Side-chain chemistry of a minibinder against serine acetyltransferase

How does a small protein grip a surface where aromatic and aliphatic side chains lie among charges and exposed backbone? It has to cover the greasy patches while giving partners to the polar groups it takes out of water. That was the problem at this site on serine acetyltransferase from Bifidobacterium longum. Nothing was tested at the bench; the structures and all effects on binding were a model's predictions.

The target sequence was: MNISELKPRMISKSLLPLTAKLSLRNGGVFDPIFKLKTLLRRCEYHRNNKSNIYHFLMFVILRYRFRRLQRKMCSEIGFNVFGKGLIIWHGQRIITNGEARVGDYCSISSGVVIGHGNGGAPHIGNNVEMTINSTIIGDVSIADNVRIGANALVVKDIIEPNTTWGGVPAKKISDHGTVENPVVA

The starting binder, of 65 residues, was: MKVKYFNYYEQREEEMELEDFKKAIKFSRPKAKKAKSKEEALSIVAQHLDIIQLDPGFDVYELLQ

Here is the predicted structure of the unmutated complex.
Amino acid sequence: MNISELKPRMISKSLLPLTAKLSLRNGGVFDPIFKLKTLLRRCEYHRNNKSNIYHFLMFVILRYRFRRLQRKMCSEIGFNVFGKGLIIWHGQRIITNGEARVGDYCSISSGVVIGHGNGGAPHIGNNVEMTINSTIIGDVSIADNVRIGANALVVKDIIEPNTTWGGVPAKKISDHGTVENPVVA
Amino acid sequence: MKVKYFNYYEQREEEMELEDFKKAIKFSRPKAKKAKSKEEALSIVAQHLDIIQLDPGFDVYELLQ
Repeated sequence: MNISELKPRMISKSLLPLTAKLSLRNGGVFDPIFKLKTLLRRCEYHRNNKSNIYHFLMFVILRYRFRRLQRKMCSEIGFNVFGKGLIIWHGQRIITNGEARVGDYCSISSGVVIGHGNGGAPHIGNNVEMTINSTIIGDVSIADNVRIGANALVVKDIIEPNTTWGGVPAKKISDHGTVENPVVA
Repeated sequence: MKVKYFNYYEQREEEMELEDFKKAIKFSRPKAKKAKSKEEALSIVAQHLDIIQLDPGFDVYELLQ
């Protein structure tokens, strides 16, 4: 049996319960990171529509739940900081300034700090990998496809895409970033 | 043929052609291969694509192989 034989009737009717939204069915186990991500996105959705009273009230309720989860994880993750397709490897000790902007398909892990400094917050491109305990501070711009190494401190612009940076302060250590097998240019 | 899912970033039901879904899985494959378990790999794909799987007969993990 192929997908076309299953498509309309089974899929649309059986999969609307709230619990189906909270789990990927293949092993049947809640993923704490998935819970964190979905609650973050629900908060953002309602916050961004708060001119409607329903959305405002939902935002107030969901923000309370999100803040409780953040306290348990010792994290302070801002709303509308991260674009779509964010991967969180580990959710503990993540701190973001609410004015920071991060593009699509980025990844972060525990201990990542994206902080305000000297006149602004960071502007980070797409598909940037921020590994464990990396720190990005201030009004800096980071190009697409950059990998930031563990414990690195970024305090200056990173203009070159698809590069890897490490150290304190961060310096380029490779001309290979997050695009592992690029299409021939 | 179409694949239906819930996009938790956009907070709506969406669908795409199966071939586009396979391309999306291929896009996620490098990051999912860093996973230490099947459950983690599926979580990474779900995060990368902002999806909740709505089709129980569709094995996303096999597409990662």

The binder's two helices lay against target I87, W89 and Y105, while a loop met target F34, K37 and R41. Each candidate carried changes to the best binder so far, called the reference.

The first candidate combined I51M and I52P in a binder loop, where I52 rested on target F34 and I51 only grazed it. Predicted binding was greatly reduced, and the binder could not be placed reliably. Proline restricts the backbone and may have distorted the loop, though its effect could not be separated from the methionine's.

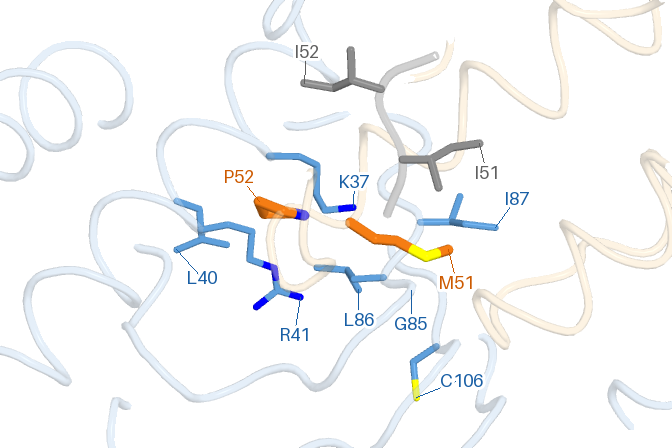
I52P and I51M overlaid on the reference pose near target K37, R41 and I87, with old side chains gray, new ones orange and target residues blue. Each close-up shows one of several predicted models, with close polar atoms joined by dashes; the discussion ignores those that don't recur across predictions.

H48Y changed a histidine of the binder's second helix that lay against target I87 and Y105. This was predicted to be strongly deleterious. No dependable arrangement emerged, perhaps because the longer tyrosine did not fit the space that held the compact imidazole.

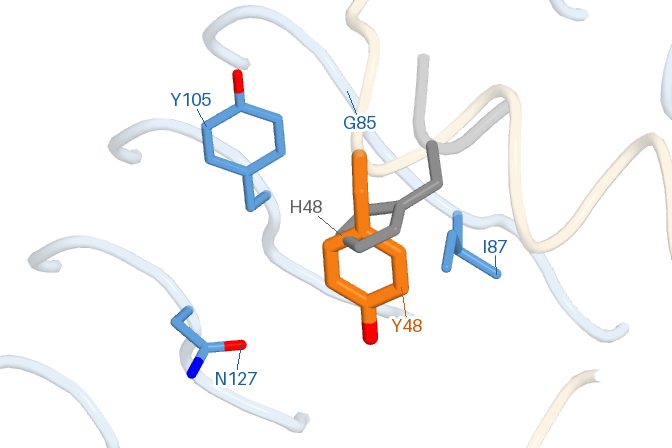
H48Y overlaid on the reference pose beside target I87 and Y105.

In the same helix, K38T replaced a lysine with no lasting target contact. The predicted effect was strongly negative, and the binding mode became uncertain. Contacts did not explain this, although a beta-branched threonine may have suited the helix poorly.

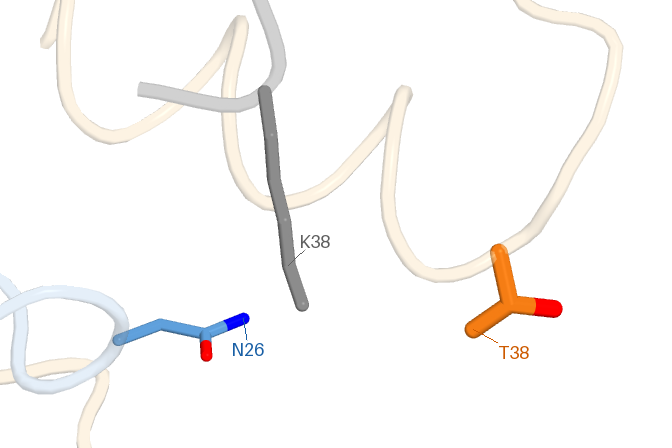
K38T on the reference pose, with target N26.

Next came E13D in the second strand, with D50H and F58L in loops. Of these, only D50 engaged the target, touching K84 and hydrogen bonding to the backbone of G85. Predicted binding was sharply reduced, with no convincing complex. Loss of the aspartate's hydrogen bond was a plausible cause, but the other changes could have contributed.

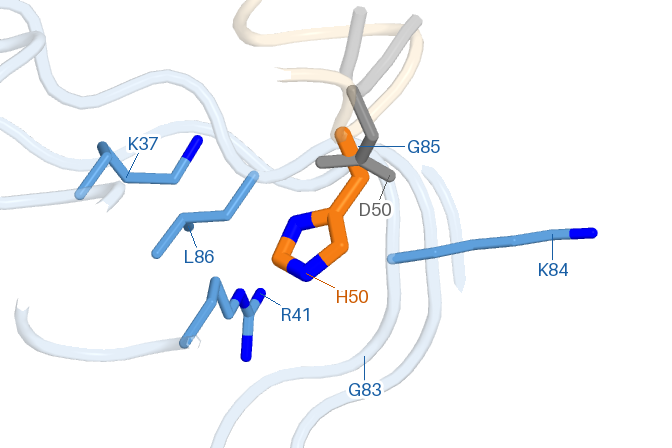
D50H on the reference pose near target K37, K84 and G85.

Q47M altered a second-helix glutamine that leaned on target I87 and hydrogen bonded to the backbone of target I88. The change was predicted to be highly deleterious, and left the binder's position unresolved. Methionine is similar in size but has no amide, which suggested that the polar link mattered here.

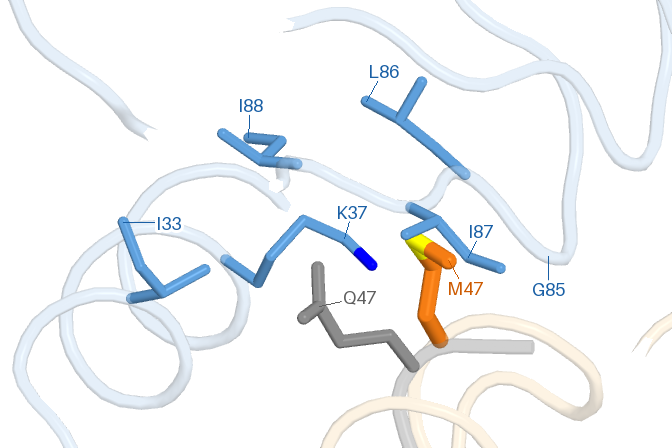
Q47M on the reference pose among target I33, K37, I87 and I88.

F6Y and F58Y added hydroxyls to rings in the binder's first strand and a loop, neither in regular contact with the target. Predicted binding was much reduced, and no reliable placement was found. The interface offered no explanation; the added polarity may have disturbed the binder's own packing.

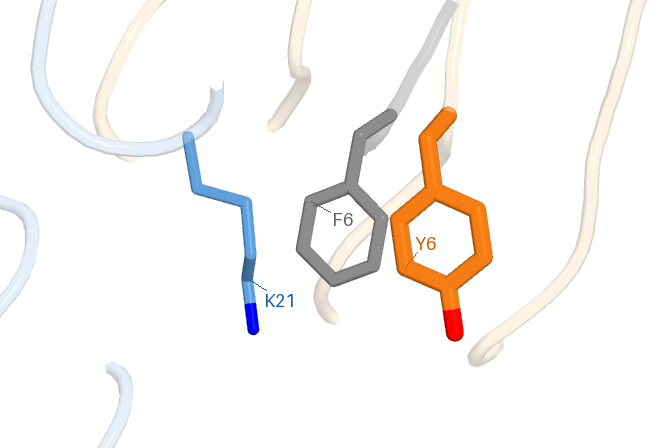
F6Y on the reference pose, with target K21.

Another candidate paired A46V in the second helix with D55H in a loop. A46 brushed target F34, while D55 had no consistent partner. The predicted effect was negative and large. With no trustworthy complex to inspect, the cause could not be assigned to either change.

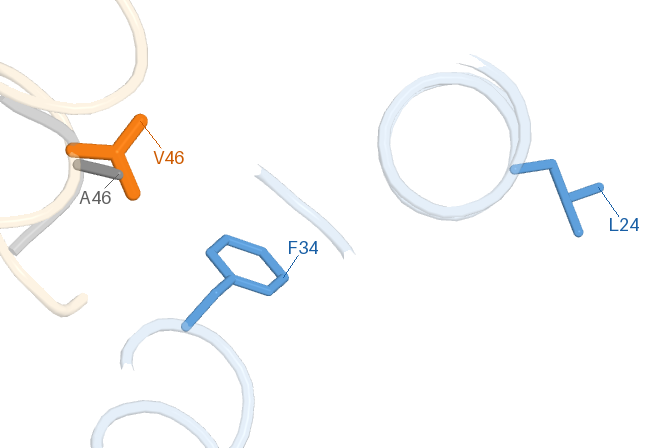
A46V beside target L24 and F34.

E10L and I51F changed two loop residues at the fringe of the interface, in glancing contact with target Y45 and F34 respectively. Together they were predicted to be severely deleterious, and the binder had no well-defined position. Such faint contacts explained little, but extra hydrophobic surface evidently did not guarantee a benefit.

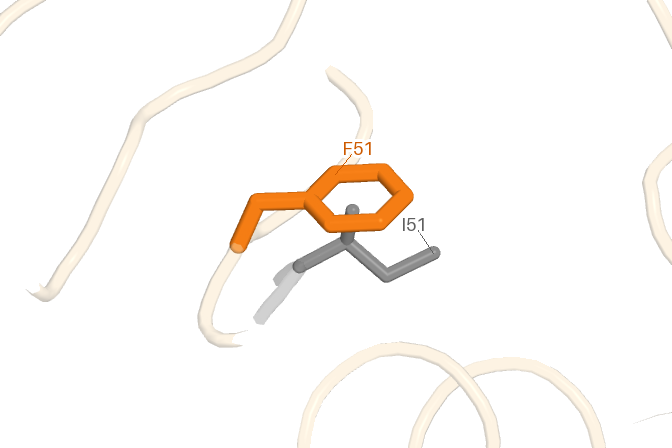
I51F, with no target residue near enough to be drawn.

K31I, H48W and I52K then came together. In the first helix, K31 touched target I87 and hydrogen bonded to target N127; H48 met target I87 and Y105, and I52 met target F34. Predicted binding was heavily reduced. The binder shifted, and its F27 left target Y105. W48 and K52 kept their predecessors' partners, while I31 reached target I87, W89 and N181 without the hydrogen bond. That missing bond, the bulky indole or a charge beside F34 could each have been costly.

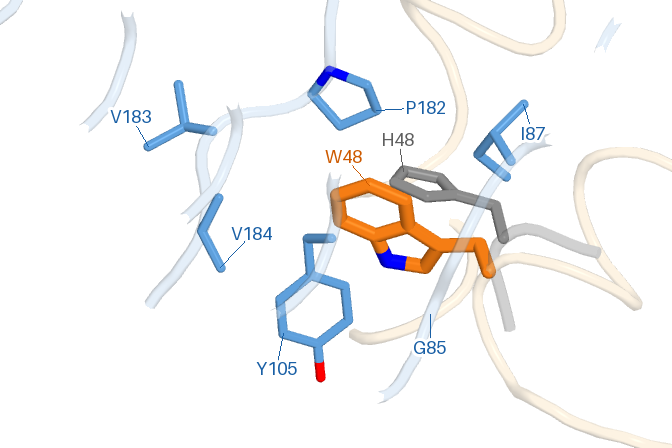
H48W with target G85, I87 and Y105.

P56M replaced a loop proline that made no steady contact with the target. Predicted binding was improved, and this candidate replaced the starting design as the reference. M56 had no regular partner either, but the binder shifted and its E40 came against target W89. The benefit was probably indirect, perhaps from freeing the loop's backbone.

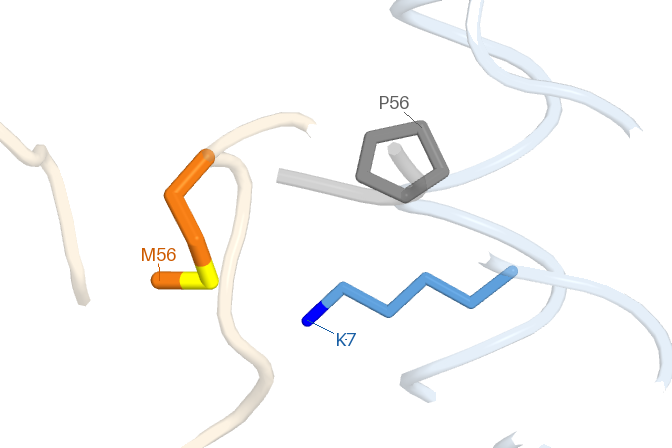
P56M near target K7, with the earlier binder overlaid on the new pose.

On that background came P30N, A35L and F58Y. P30, in the first helix, lay against target E180; in the loops, A35 skimmed target W89 and F58 had no lasting contact. The predicted effect was strongly negative, with no credible binding mode. F58Y had now appeared in two unfavorable candidates, but never alone, so its role stayed uncertain.

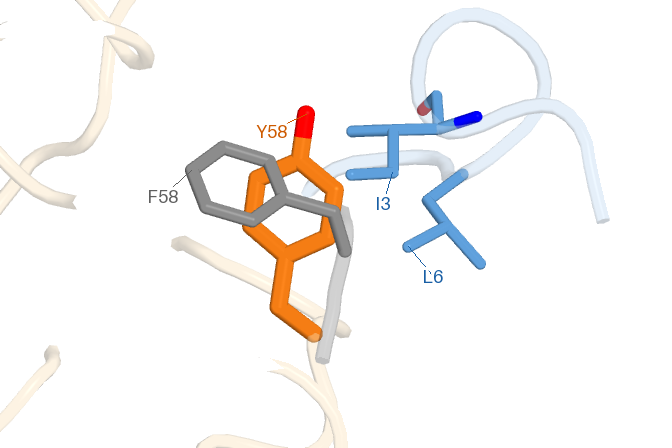
F58Y with target I3 and L6.

The next set was E13Y, I52L and F58I. Binder I52 now touched target L24 and F34, whereas E13 and F58 had no stable partners. The combination was predicted to be beneficial, and all three changes entered the reference. Y13 formed backbone-to-backbone hydrogen bonds with target I11 and S12 and rested on S14. L52 met target L22 and F34, and binder K23 gained target M1. Pairing of the second strand with the target's N-terminal stretch was an attractive explanation, though no single change could claim the gain.

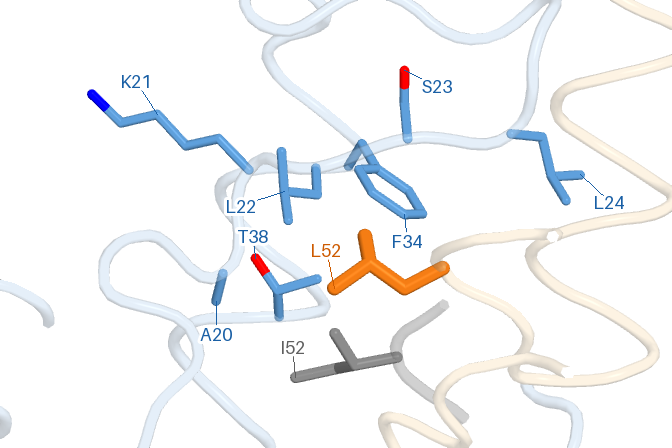
I52L among target L22, L24, F34 and T38.

E14M, H48G and L54M followed. The strand residue E14 contacted target P8, H48 still sat against target I87 and Y105, and the loop residue L54 grazed target L24. Predicted binding was greatly reduced. The binder adopted a different orientation, with M14 and M54 disengaged and G48 only brushing target G85, L86 and I87. Glycine removes packing surface and weakens helices. Every replacement of H48, larger or smaller, had fared badly, suggesting a close fit, although only tyrosine was tried alone.

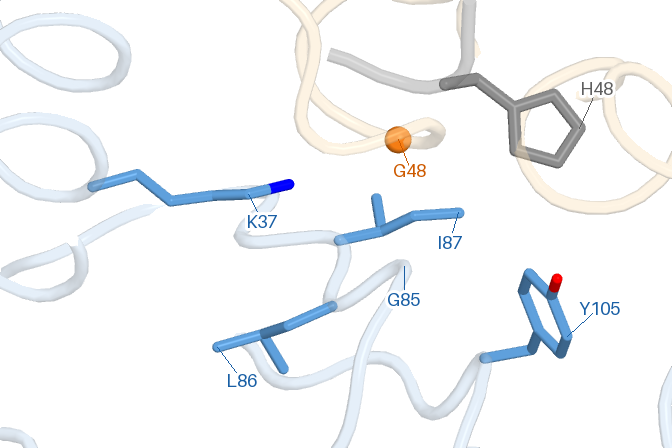
H48G with target G85, L86, I87 and Y105.

E15Y and K34Y exchanged two charges for rings. In the second strand, E15 made a backbone hydrogen bond and a salt bridge with target R9 and touched I11. In the first helix, K34 lay on target W89 and paired with E129, close to the like charge of R147. The changes were predicted to be strongly deleterious. Neither tyrosine held a contact. The binder slid, bringing its F27 to target N181 and its K31 to W89, but taking its K4 and R12 off target I11 and M10. The salt bridges had probably helped keep it in register.

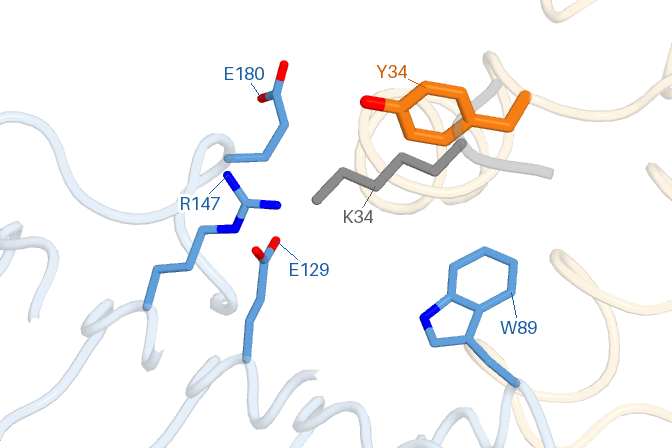
K34Y near target W89, E129 and R147.

Y13K changed only the strand tyrosine that paired with the backbone of target I11 and S12 and touched S14. The predicted effect was negative. K13 kept none of these contacts, and as the binder moved, its K4 and R12 again lost target I11 and M10. Lysine has the same backbone groups, so the ring probably helped by holding the strand where it could pair.

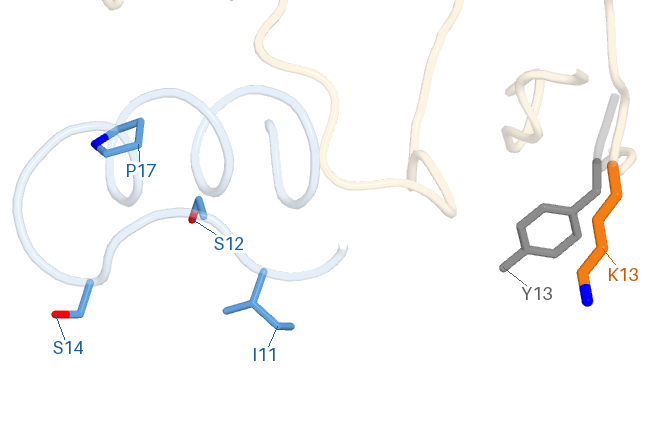
Y13K beside target I11, S12 and S14.

Y8M replaced a loop tyrosine that contacted target F34, K37, T38 and R41 and hydrogen bonded to K37. Predicted binding was essentially unchanged, and the reference was kept. M8 still reached F34, K37 and T38. In a shifted complex, binder Q11 picked up target R41, while binder K4 and R12 lost their contacts and binder K2 moved away from the like charge of target R9. Gains and losses may have cancelled, and the tyrosine's hydrogen bond appeared dispensable.

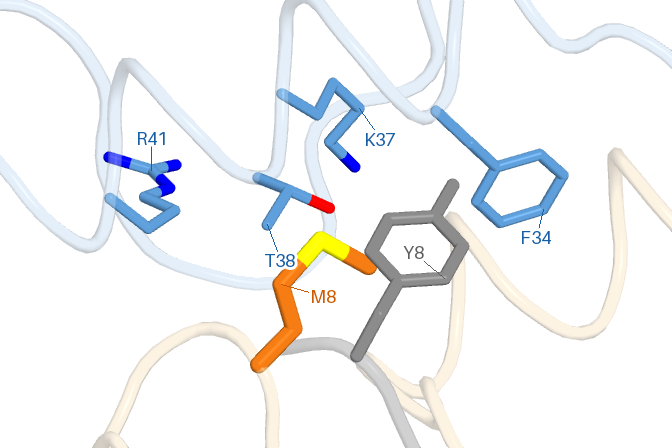
Y8M with target F34, K37, T38 and R41.

K31L removed a first-helix lysine that, in this reference, touched target I87, hydrogen bonded to N127 and formed a salt bridge with E129. Predicted binding was reduced. Leucine made only faint contact with target I87 and W89. Binder K34 also lost its bridge to target E129, and binder E40 and I44 lost target W89 and I87 respectively. In keeping with the earlier isoleucine candidate, this suggested that hydrocarbon could not stand in for lysine's reach and charged tip.

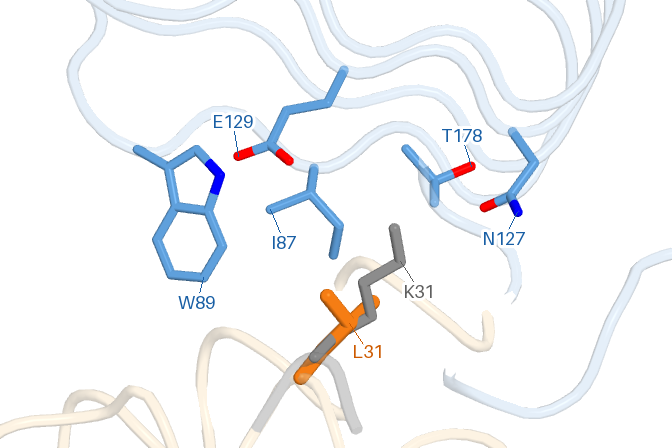
K31L among target I87, W89, N127 and E129.

Y8T and A46F shrank one side chain and enlarged another. Y8 spanned target F34, K37, T38 and R41, and A46 now touched target L24. The predicted effect was positive, and both changes were kept. T8 merely grazed R41, while F46 spread across target N26, V29 and F34. Binder Q11 gained target R41, and the backbone of binder Q47 hydrogen bonded to target K37. The new ring may have covered a patch beyond the reach of alanine or the earlier valine, but neither change was examined alone.

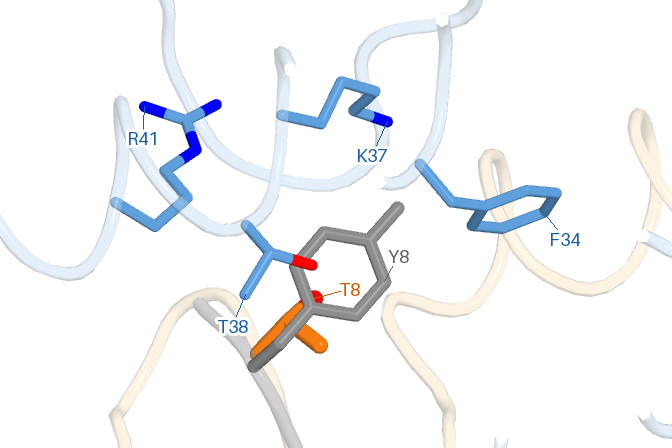
Y8T with target F34, K37, T38 and R41.

That candidate was the best overall. It carried Y8T, E13Y, A46F, I52L, P56M and F58I, its interface was modelled with confidence, and its predicted binding was greatly improved over the start.

Its sequence was: MKVKYFNTYEQRYEEMELEDFKKAIKFSRPKAKKAKSKEEALSIVFQHLDILQLDMGIDVYELLQ

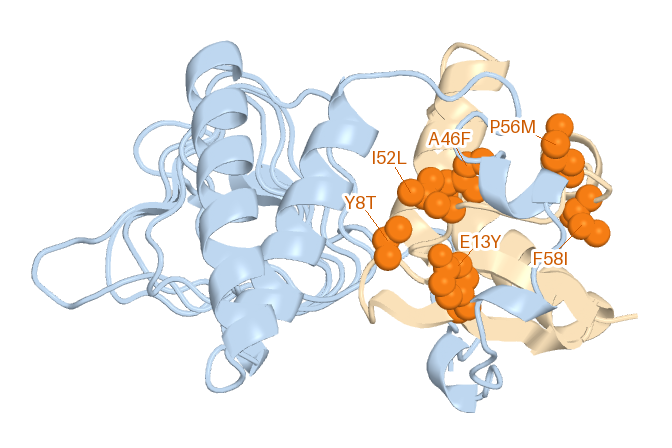
The whole final complex, with the target pale blue, the binder pale orange and side chains that differ from the start as orange spheres.

What, then, did this target want? At the center, the predictions favored binder side chains that combined packing with polarity: a compact H48 against target I87 and Y105, and the amide of Q47 bonded to the backbone of target I88, probably helped by D50 at target G85. They favored lysines at binder positions 31 and 34, laying their stems on target I87 and W89 and their tips near N127 and E129. Along the target's N-terminal stretch, they favored a paired strand with an aromatic residue at 13 and a glutamate at 15 facing target R9. Around target F34, the favored combinations supplied a phenylalanine at 46 and a leucine at 52, while binder position 8 tolerated smaller residues. Away from the contacts, methionine was preferred to proline at 56.

The predictions argued against resizing H48, trading the polar ends of Q47 or K31 for hydrophobic groups, and putting lysine at 13. Less certainly, since the changes came in groups, they disfavored proline or lysine at 52 and tyrosines in place of the salt bridges at 15 and 34.